# Mutating an antibody Fv against a viral DUF7349 domain-containing protein

The starting design was an antibody Fv that sat with loops from both chains against the strands and loops of its target, a viral DUF7349 domain-containing protein. All complexes here were modelled, so structures and binding outcomes alike are predictions, not measurements.

Target: MLEHSYLKNTLVATAYGDITFDEKGQTDELTVEQQKELGSLPGFKFVEPKAEPKKEVKKAPPKAKATAKKEE

Starting design: VH: QVQLVQSGAEVKKTGSSVKVSCKASGYNFNRYTFHWVRQAPGQALEWMGHFVVKLDQAKYNDKFKGRVTLTVDRSMSTAYMELSSLRSEDTAMYYCKTSRGNVEYWGQGTMVTVSS VL: DIVMTQSPDSLAVSLGERATINCKSSQSLYYYLSGGKALTWYQQKPGQPPKLLIYWGSNRASGVPDRFSGSGSGTDFTLTISSLQAEDVAVYYCQNYLPDSRTFGQGTKVEIK

Predicted starting complex, target first:
Amino acid sequence: MLEHSYLKNTLVATAYGDITFDEKGQTDELTVEQQKELGSLPGFKFVEPKAEPKKEVKKAPPKAKATAKKEE
Amino acid sequence: QVQLVQSGAEVKKTGSSVKVSCKASGYNFNRYTFHWVRQAPGQALEWMGHFVVKLDQAKYNDKFKGRVTLTVDRSMSTAYMELSSLRSEDTAMYYCKTSRGNVEYWGQGTMVTVSS
Amino acid sequence: DIVMTQSPDSLAVSLGERATINCKSSQSLYYYLSGGKALTWYQQKPGQPPKLLIYWGSNRASGVPDRFSGSGSGTDFTLTISSLQAEDVAVYYCQNYLPDSRTFGQGTKVEIK
């Protein structure tokens, strides 16, 4: 998971296209490799899942679902 | 195959409002960001704003001073641009666009003609 | 507000010759998240929506012929058509692609001499 210290609740243009960061400054719109590449930039942090699965089965990081604040 | 289909041409009087629709298909609607761009006849392109569906958030070009309202209807997979207090200089072709990665998809455009 | 200024406003170029369009921004378009160049080029033919040619200063969009190339950095950018073809007659726009500013240049009309 890729995290940013102050880019929160916003659209961010990147080399991999426009992506969204949630209220926690996190995005689920990038591959793990893309997250690691951006994670080396100032203000970004690549956050690995804390718990390692005991089995070899891995799941993609959960998609963050934006909560609608206003609707038409 | 992302596709954007816009509503038909409009003829409006000064002081009124117009609401242009942009129906999207071919991808997860929650992942779209809709940009609205207009072009007066013979003039340059002008960015009006964008709406980020996942964040339920709009951002506007300050030049429109609150005359533009961007919304979506998720059940209809449709984005809307409403421009109020119309002036003759608002006569233009209005486009919606979206992108996925570094690929862009444009609507066909909606001609809005404003006369006194 | 970032002002984008293209030059020339129009140009006429013989078939097979090089066309060069310049774009200057009032502020640097450096943007570290995009590889440093927040600039886009569009082609627009009459009655059509704009078509993306170049993104992030120098990357050709899918299906764009090799004769189109983008270069430059900072405030000075160039679109080059190395060998002008008849189908390249159009208006070309640069666009600032910074997150908070998406302004376009005034356009450059390219014609066959």
């Amino acid at each position: 998971m890729l995290e940013h210290s102050y880019l929160k609740n916003t659209l961010v243009a990147t080399a991999y296209g426009d992506i969204t960061f949630d209220e926690k400054g996190q995005t689920d719109e990038l591959t793990v490799e893309q997250q690691k590449e951006l994670g080396s930039l100032p203000g970004f942090k690549f956050v690995e899942p804390k718990a390692e699965p005991k089995k070899e089965v891995k799941k993609a990081p959960p998609k963050a679902k934006a909560t609608a604040k206003k609707e038409e | 195959q992302v596709q954007l289909v816009q509503s038909g041409a409009e003829v409006k009087k000064t002081g009124s409002s117009v609401k242009v629709s942009c129906k999207a298909s071919g991808y997860n609607f929650n992942r779209y960001t809709f940009h609205w761009v207009r072009q007066a006849p013979g003039q340059a392109l002008e960015w009006m704003g964008h709406f980020v569906v996942k964040l339920d958030q709009a951002k506007y070009n300050d030049k429109f001073k609150g005359r533009v309202t961007l919304t979506v209807d998720r059940s209809m997979s449709t984005a809307y641009m409403e421009l109020s207090s119309l002036r003759s200089e608002d006569t233009a072709m209005y486009y919606c666009k979206t992108s996925r990665g570094n690929v862009e998809y444009w609507g066909q455009g909606t001609m809005v003609t404003v006369s006194s | 507000d970032i002002v984008m200024t293209q030059s020339p406003d129009s140009l006429a170029v013989s078939l097979g010759e090089r066309a060069t369009i310049n774009c200057k921004s009032s502020q640097s378009l450096y943007y570290y998240l995009s590889g440093g160049k927040a600039l886009t080029w569009y082609q627009q033919k009459p009655g059509q929506p704009p078509k993306l040619l170049i993104y992030w200063g120098s990357n050709r969009a899918s299906g764009v012929p090799d004769r189109f190339s983008g270069s430059g950095s900072g405030t000075d950018f160039t679109l080059t058509i190395s060998s002008l073809q008849a189908e390249d007659v159009a208006v070309y726009y640069c666009q600032n692609y910074l997150p908070d500013s998406r302004t376009f240049g005034q356009g450059t009309k390219v014609e066959i001499k």

Numbering is sequential along each chain; binder residues are marked heavy or light, and all others belong to the target.

Heavy Arg31 and heavy Lys54 formed salt bridges with Asp28 and Glu29, while heavy Val52 and heavy Leu55 covered a strand surface around Leu11. Heavy Asn102 hydrogen-bonded to the Ala15 backbone. Light CDR-L1 reached Ala13, Ala15, Leu41 and Phe44, and light Trp56 lay over Ala13 and Thr14.

## Heavy p.Val52Gln

For heavy p.Val52Gln, the predicted call was reduced binding. The CDR-H2 valine had rested against Leu11, and with glutamine the model found no reliable placement for the binder. A longer, polar side chain probably suited this hydrophobic contact poorly.

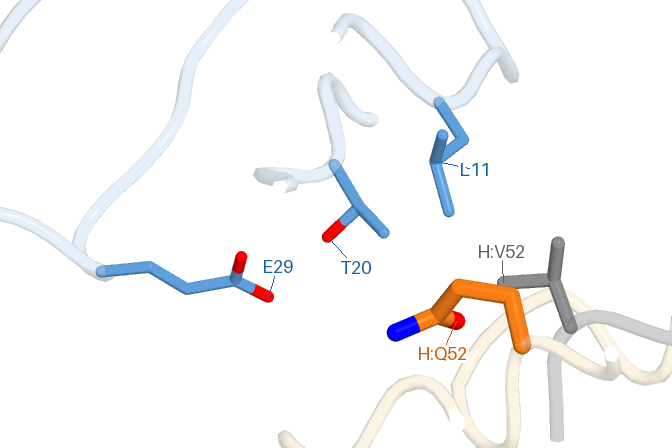
Heavy p.Val52Gln near Leu11, Thr20 and Glu29, with the old side chain gray, the new one orange and target residues blue. These views use one predicted model apiece and draw its polar contacts as dashes; the text goes by what most predictions agree on, which may be fewer bonds.

## Heavy p.Leu55Ile

The binder with heavy p.Leu55Ile was a weaker predicted hit than the running best. In CDR-H2, leucine had nestled against Asn9, Thr10 and Thr20; isoleucine left the docking uncertain. Both are hydrophobic, so shape seemed to matter, as isoleucine branches closer to the backbone.

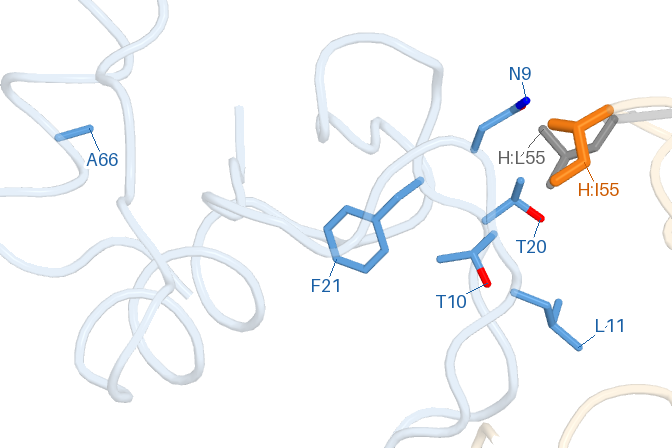
Heavy p.Leu55Ile near Asn9, Thr10 and Thr20.

## Heavy p.Asn102Gly and light p.Leu33Ile

Carrying heavy p.Asn102Gly and light p.Leu33Ile, the binder was expected to bind about as well as the running best. In CDR-H3, glycine replaced asparagine's hydrogen bond to Ala15 with a backbone bond to Tyr16. In CDR-L1, isoleucine kept leucine's contact with Phe44 but lost its backbone bond to Ala15. Gains elsewhere, at Leu11, Asp18 and Thr20, may have offset losses at Glu29 and Leu41. Neither mutation was kept.

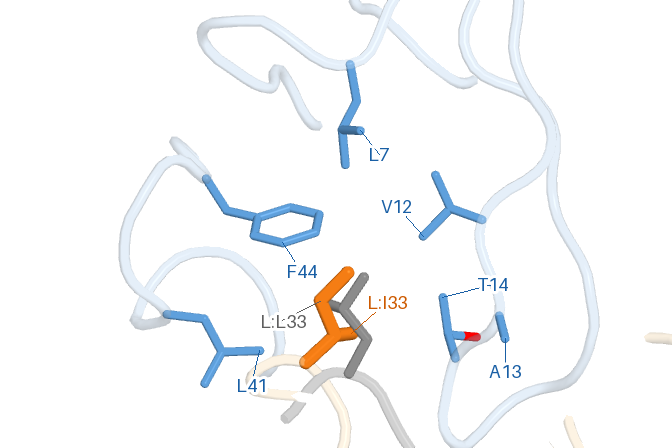
Light p.Leu33Ile near Val12, Thr14, Leu41 and Phe44.

## Heavy p.Leu55Gln

The computed verdict on heavy p.Leu55Gln was reduced binding. Leucine's fit against Asn9, Thr10 and Thr20 again gave way to an unreliable complex. Taken with isoleucine, this suggested that the site needed both leucine's shape and its nonpolar surface.

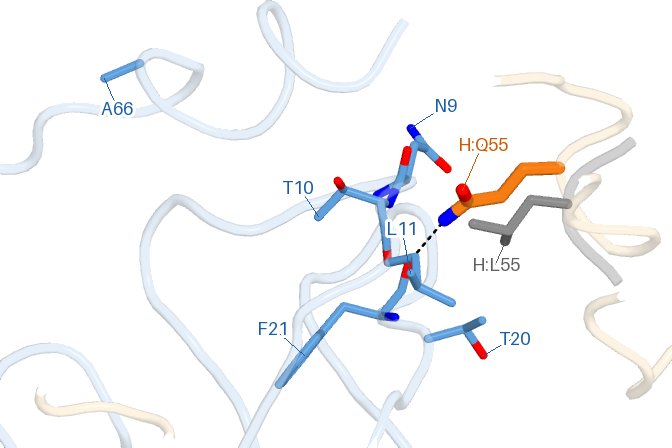
Heavy p.Leu55Gln near Asn9, Thr10 and Thr20.

## Heavy p.Lys54Thr

Heavy p.Lys54Thr drew a prediction of weaker binding. The CDR-H2 lysine had paired with Asp28 and Glu29, and without it no convincing arrangement emerged. Short, neutral threonine presumably lacked the reach and charge to engage this acidic loop.

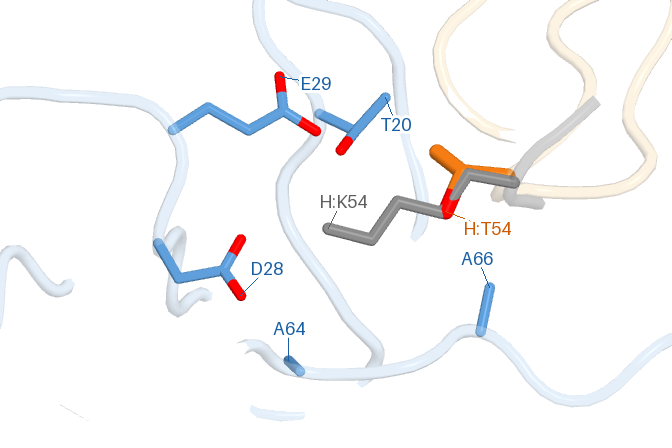
Heavy p.Lys54Thr, laid onto the earlier design's pose, near Asp28 and Glu29.

## Heavy p.Asp56Asn

The binder with heavy p.Asp56Asn was a comparable predicted hit to the running best. The pose shifted, but neither side chain at this CDR-H2 position touched the target consistently, which may explain why removing the charge mattered little. The starting design remained the running best.

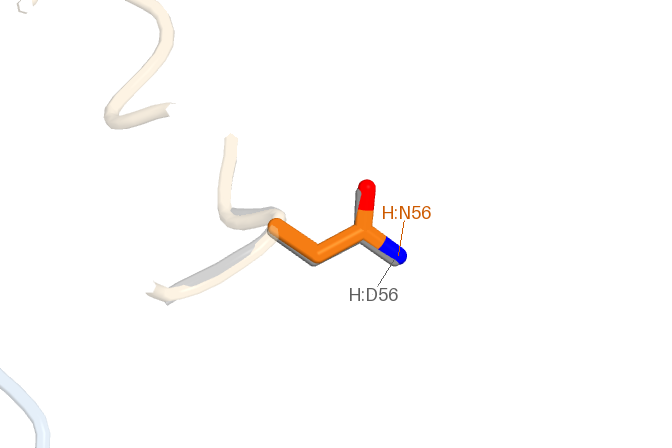
Heavy p.Asp56Asn, with the old binder laid onto the new pose and no target residue close enough to draw.

## Light p.Leu33Ile and light p.Gly35Arg

Carrying light p.Leu33Ile and light p.Gly35Arg, the binder was predicted to be stronger than the running best. In a shifted pose, isoleucine gave up the Ala15 backbone bond but contacted Val12 and Thr14 as well as Phe44. Arginine reached Leu41, plausibly through its aliphatic stem, where glycine had made no steady contact. Light Tyr32 also gained a hydrogen bond to His4.

Broader CDR-L1 coverage of this largely hydrophobic patch could explain the gain, though neither mutation was tested alone. Both were carried forward.

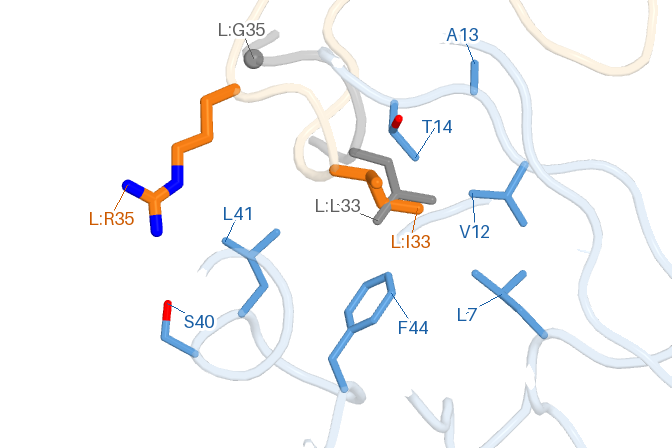
Light p.Leu33Ile and light p.Gly35Arg near Val12, Thr14, Leu41 and Phe44, with the old binder laid onto the new pose.

## Heavy p.Lys54Arg and light p.Ile33Trp

The modelled verdict on heavy p.Lys54Arg with light p.Ile33Trp was greatly improved binding. Arginine preserved the salt bridges to Asp28 and Glu29, and its guanidinium group is well suited to carboxylates. Tryptophan left Val12, Thr14 and Phe44 to lie against His4 and Leu7.

As the pose moved, heavy Asn102 gained contact with Tyr16 and a hydrogen bond to the Gly17 backbone, and light Tyr31 reached Val12. Light Tyr32 let go of His4 and Pro42. The credit could not be divided between the mutations, and the pair entered the running best.

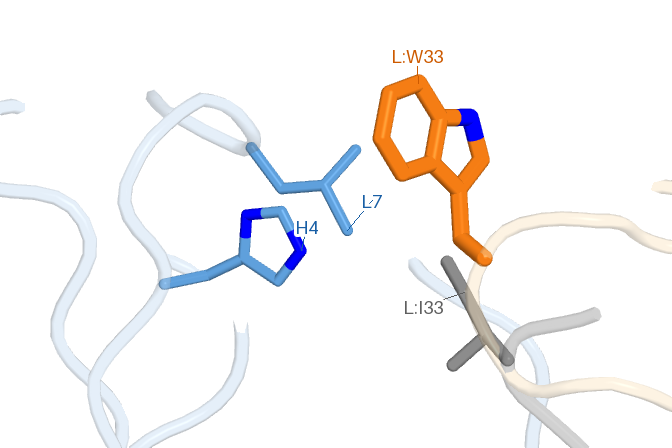
Light p.Ile33Trp near His4 and Leu7, with the old binder laid onto the new pose.

## Light p.Tyr31Trp

For light p.Tyr31Trp, the predicted call was sharply reduced binding. The CDR-L1 tyrosine had lain against Val12 and Ala13, whereas the tryptophan variant could not be docked with any certainty. The bulkier indole may not have fitted against this strand.

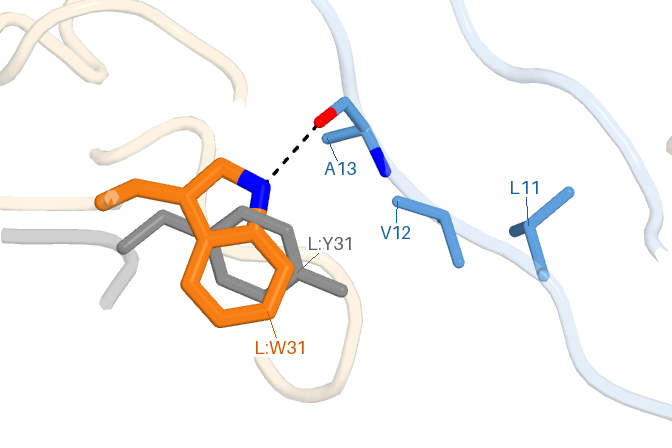
Light p.Tyr31Trp near Leu11, Val12 and Ala13.

## Light p.Ser34Thr

The binder with light p.Ser34Thr was a stronger predicted hit than the running best. Threonine kept serine's hydrogen bond to the Ala13 backbone and its contact with Thr14, and also reached Phe44. The extra methyl group probably added hydrophobic contact in CDR-L1 without sacrificing the hydroxyl. This candidate became the running best.

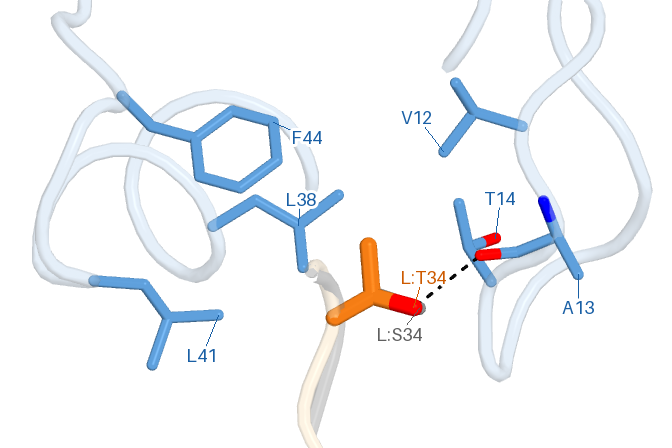
Light p.Ser34Thr near Ala13, Thr14 and Phe44, with the old binder laid onto the new pose.

## Heavy p.Leu55Lys and light p.Arg102Asn

Carrying heavy p.Leu55Lys and light p.Arg102Asn, the binder was expected to be far weaker than the running best. Leucine had covered Asn9, Thr10 and Thr20, and the CDR-L3 arginine had formed a salt bridge with Asp18. The candidate yielded no trustworthy complex. Placing a charge at the leucine site or removing Asp18's partner could each have been responsible.

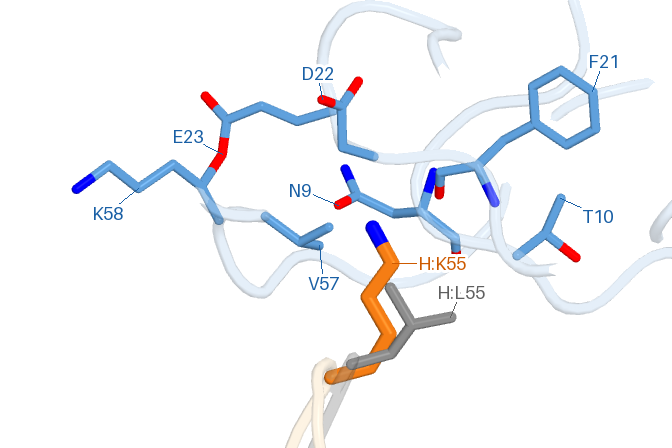
Heavy p.Leu55Lys, laid onto the earlier design's pose, near Asn9, Thr10 and Phe21.

## Light p.Trp56Thr

The computed verdict on light p.Trp56Thr was much reduced binding. The CDR-L2 tryptophan had spanned Ala13, Thr14 and Ala15, but threonine reached only Ala15. Although light Trp33 picked up Phe44, heavy Asn102 lost its hold on Ala15, Tyr16 and Gly17. The broad ring seemed both to cover these small residues and to keep their loop seated against CDR-H3.

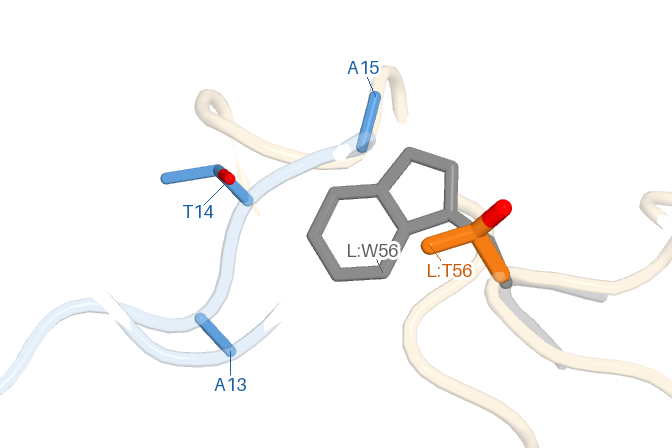
Light p.Trp56Thr near Ala13, Thr14 and Ala15.

## Heavy p.Ser99Gln and light p.Ala38Val

For heavy p.Ser99Gln with light p.Ala38Val, the prediction was essentially unchanged binding. Neither original residue had steadily contacted the target. Glutamine in CDR-H3 only grazed Asp18, and valine in CDR-L1 just brushed Ala13, while the pose shifted and heavy Asn102 lost its bond to Gly17. Such glancing contacts apparently offered little, and neither mutation was kept.

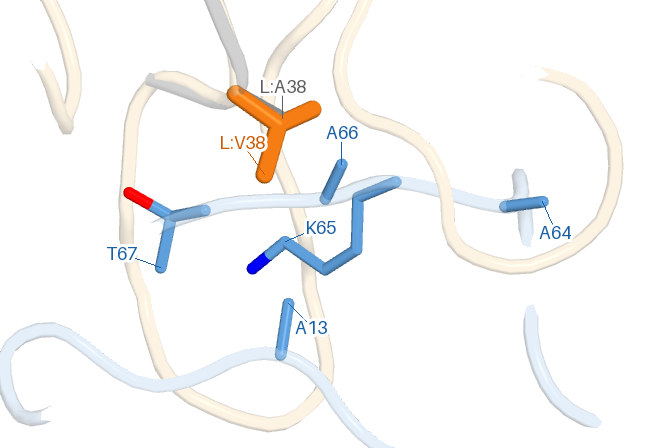
Light p.Ala38Val near Ala13, with the old binder laid onto the new pose.

## Heavy p.Tyr32Leu and heavy p.Ser99Gln

The binder with heavy p.Tyr32Leu and heavy p.Ser99Gln was a comparable predicted hit to the running best. The CDR-H1 position made no lasting target contact as tyrosine or leucine, and glutamine merely skimmed Gly17 and Asp18. Both positions appeared peripheral, and the running best stood.

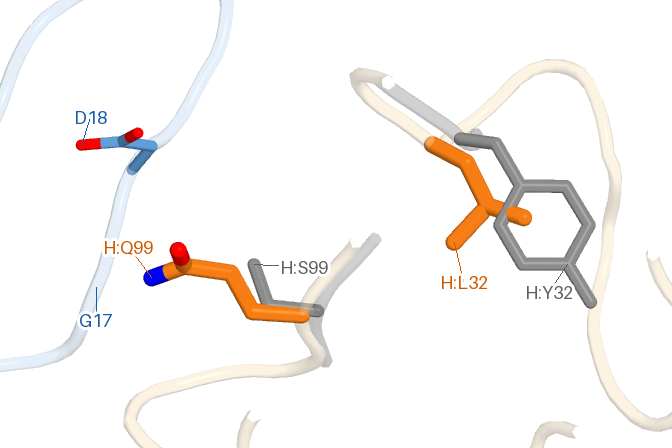
Heavy p.Tyr32Leu and heavy p.Ser99Gln, shown with Gly17 and Asp18.

## Heavy p.Ser99Gln and light p.Trp33Ile

Carrying heavy p.Ser99Gln and light p.Trp33Ile, the binder was predicted to be much the same as the running best. Glutamine again brushed Gly17 and Asp18. Isoleucine kept Leu7 and traded His4 for Phe44, while light Tyr97 gained contact with Ala13 and a hydrogen bond to Asp18. Tryptophan therefore seemed dispensable in this background, a caution against crediting it alone for the earlier large gain. Neither mutation was adopted.

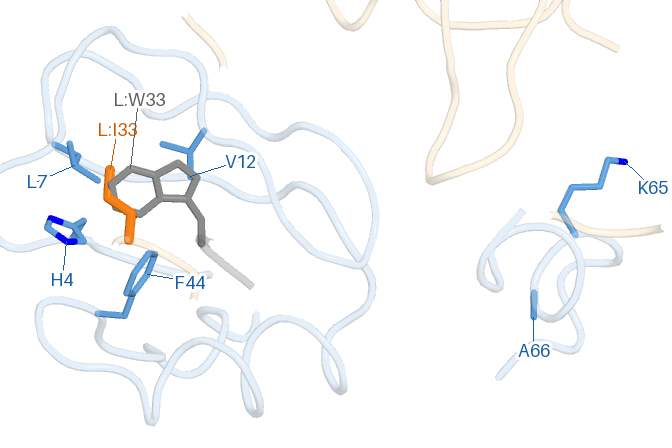
Light p.Trp33Ile near His4, Leu7 and Phe44.

## The final design

The best design overall was the light p.Ser34Thr candidate, which differed from the start by heavy p.Lys54Arg and light p.Leu33Trp, p.Ser34Thr and p.Gly35Arg. Its interface was confidently modelled, and its predicted binding was far better than the starting design's.

Final design: VH: QVQLVQSGAEVKKTGSSVKVSCKASGYNFNRYTFHWVRQAPGQALEWMGHFVVRLDQAKYNDKFKGRVTLTVDRSMSTAYMELSSLRSEDTAMYYCKTSRGNVEYWGQGTMVTVSS VL: DIVMTQSPDSLAVSLGERATINCKSSQSLYYYWTRGKALTWYQQKPGQPPKLLIYWGSNRASGVPDRFSGSGSGTDFTLTISSLQAEDVAVYYCQNYLPDSRTFGQGTKVEIK

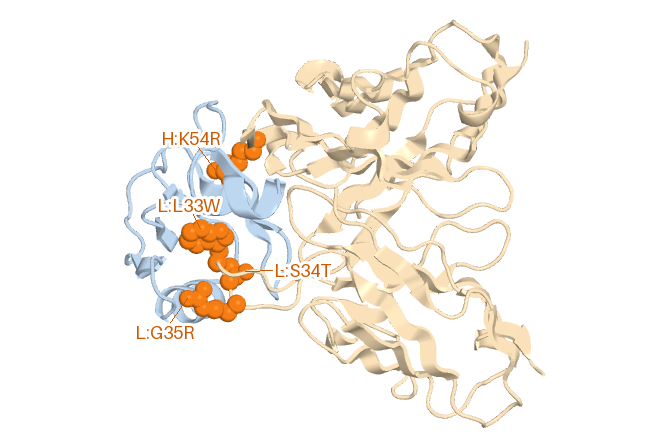
The whole final complex, with the target pale blue, the binder pale orange and side chains that differ from the start as orange spheres.

## What this target wanted from a binder

On the heavy chain, the predictions favored a long, positively charged side chain at position 54 facing Asp28 and Glu29, with heavy Arg31 alongside. They also favored compact, nonpolar heavy Val52 against Leu11, and leucine specifically at heavy 55. Heavy Asn102 held the backbone of the Ala15 to Gly17 loop.

On the light chain, they favored Tyr31 and Trp56 as aromatic cover for the target's Val12 to Ala15 stretch. Light 33 accepted either tryptophan or isoleucine, and light Thr34 combined a backbone hydrogen bond with contact to Phe44. Light Arg35 against Leu41 and light Arg102 opposite Asp18 belonged to the best interface, though neither was tested alone.

The models argued against polar residues at heavy 52 or 55, isoleucine at heavy 55, a short neutral residue at heavy 54, enlarging light Tyr31 and shrinking light Trp56. Mutations that stayed clear of the target or only grazed it brought no predicted benefit.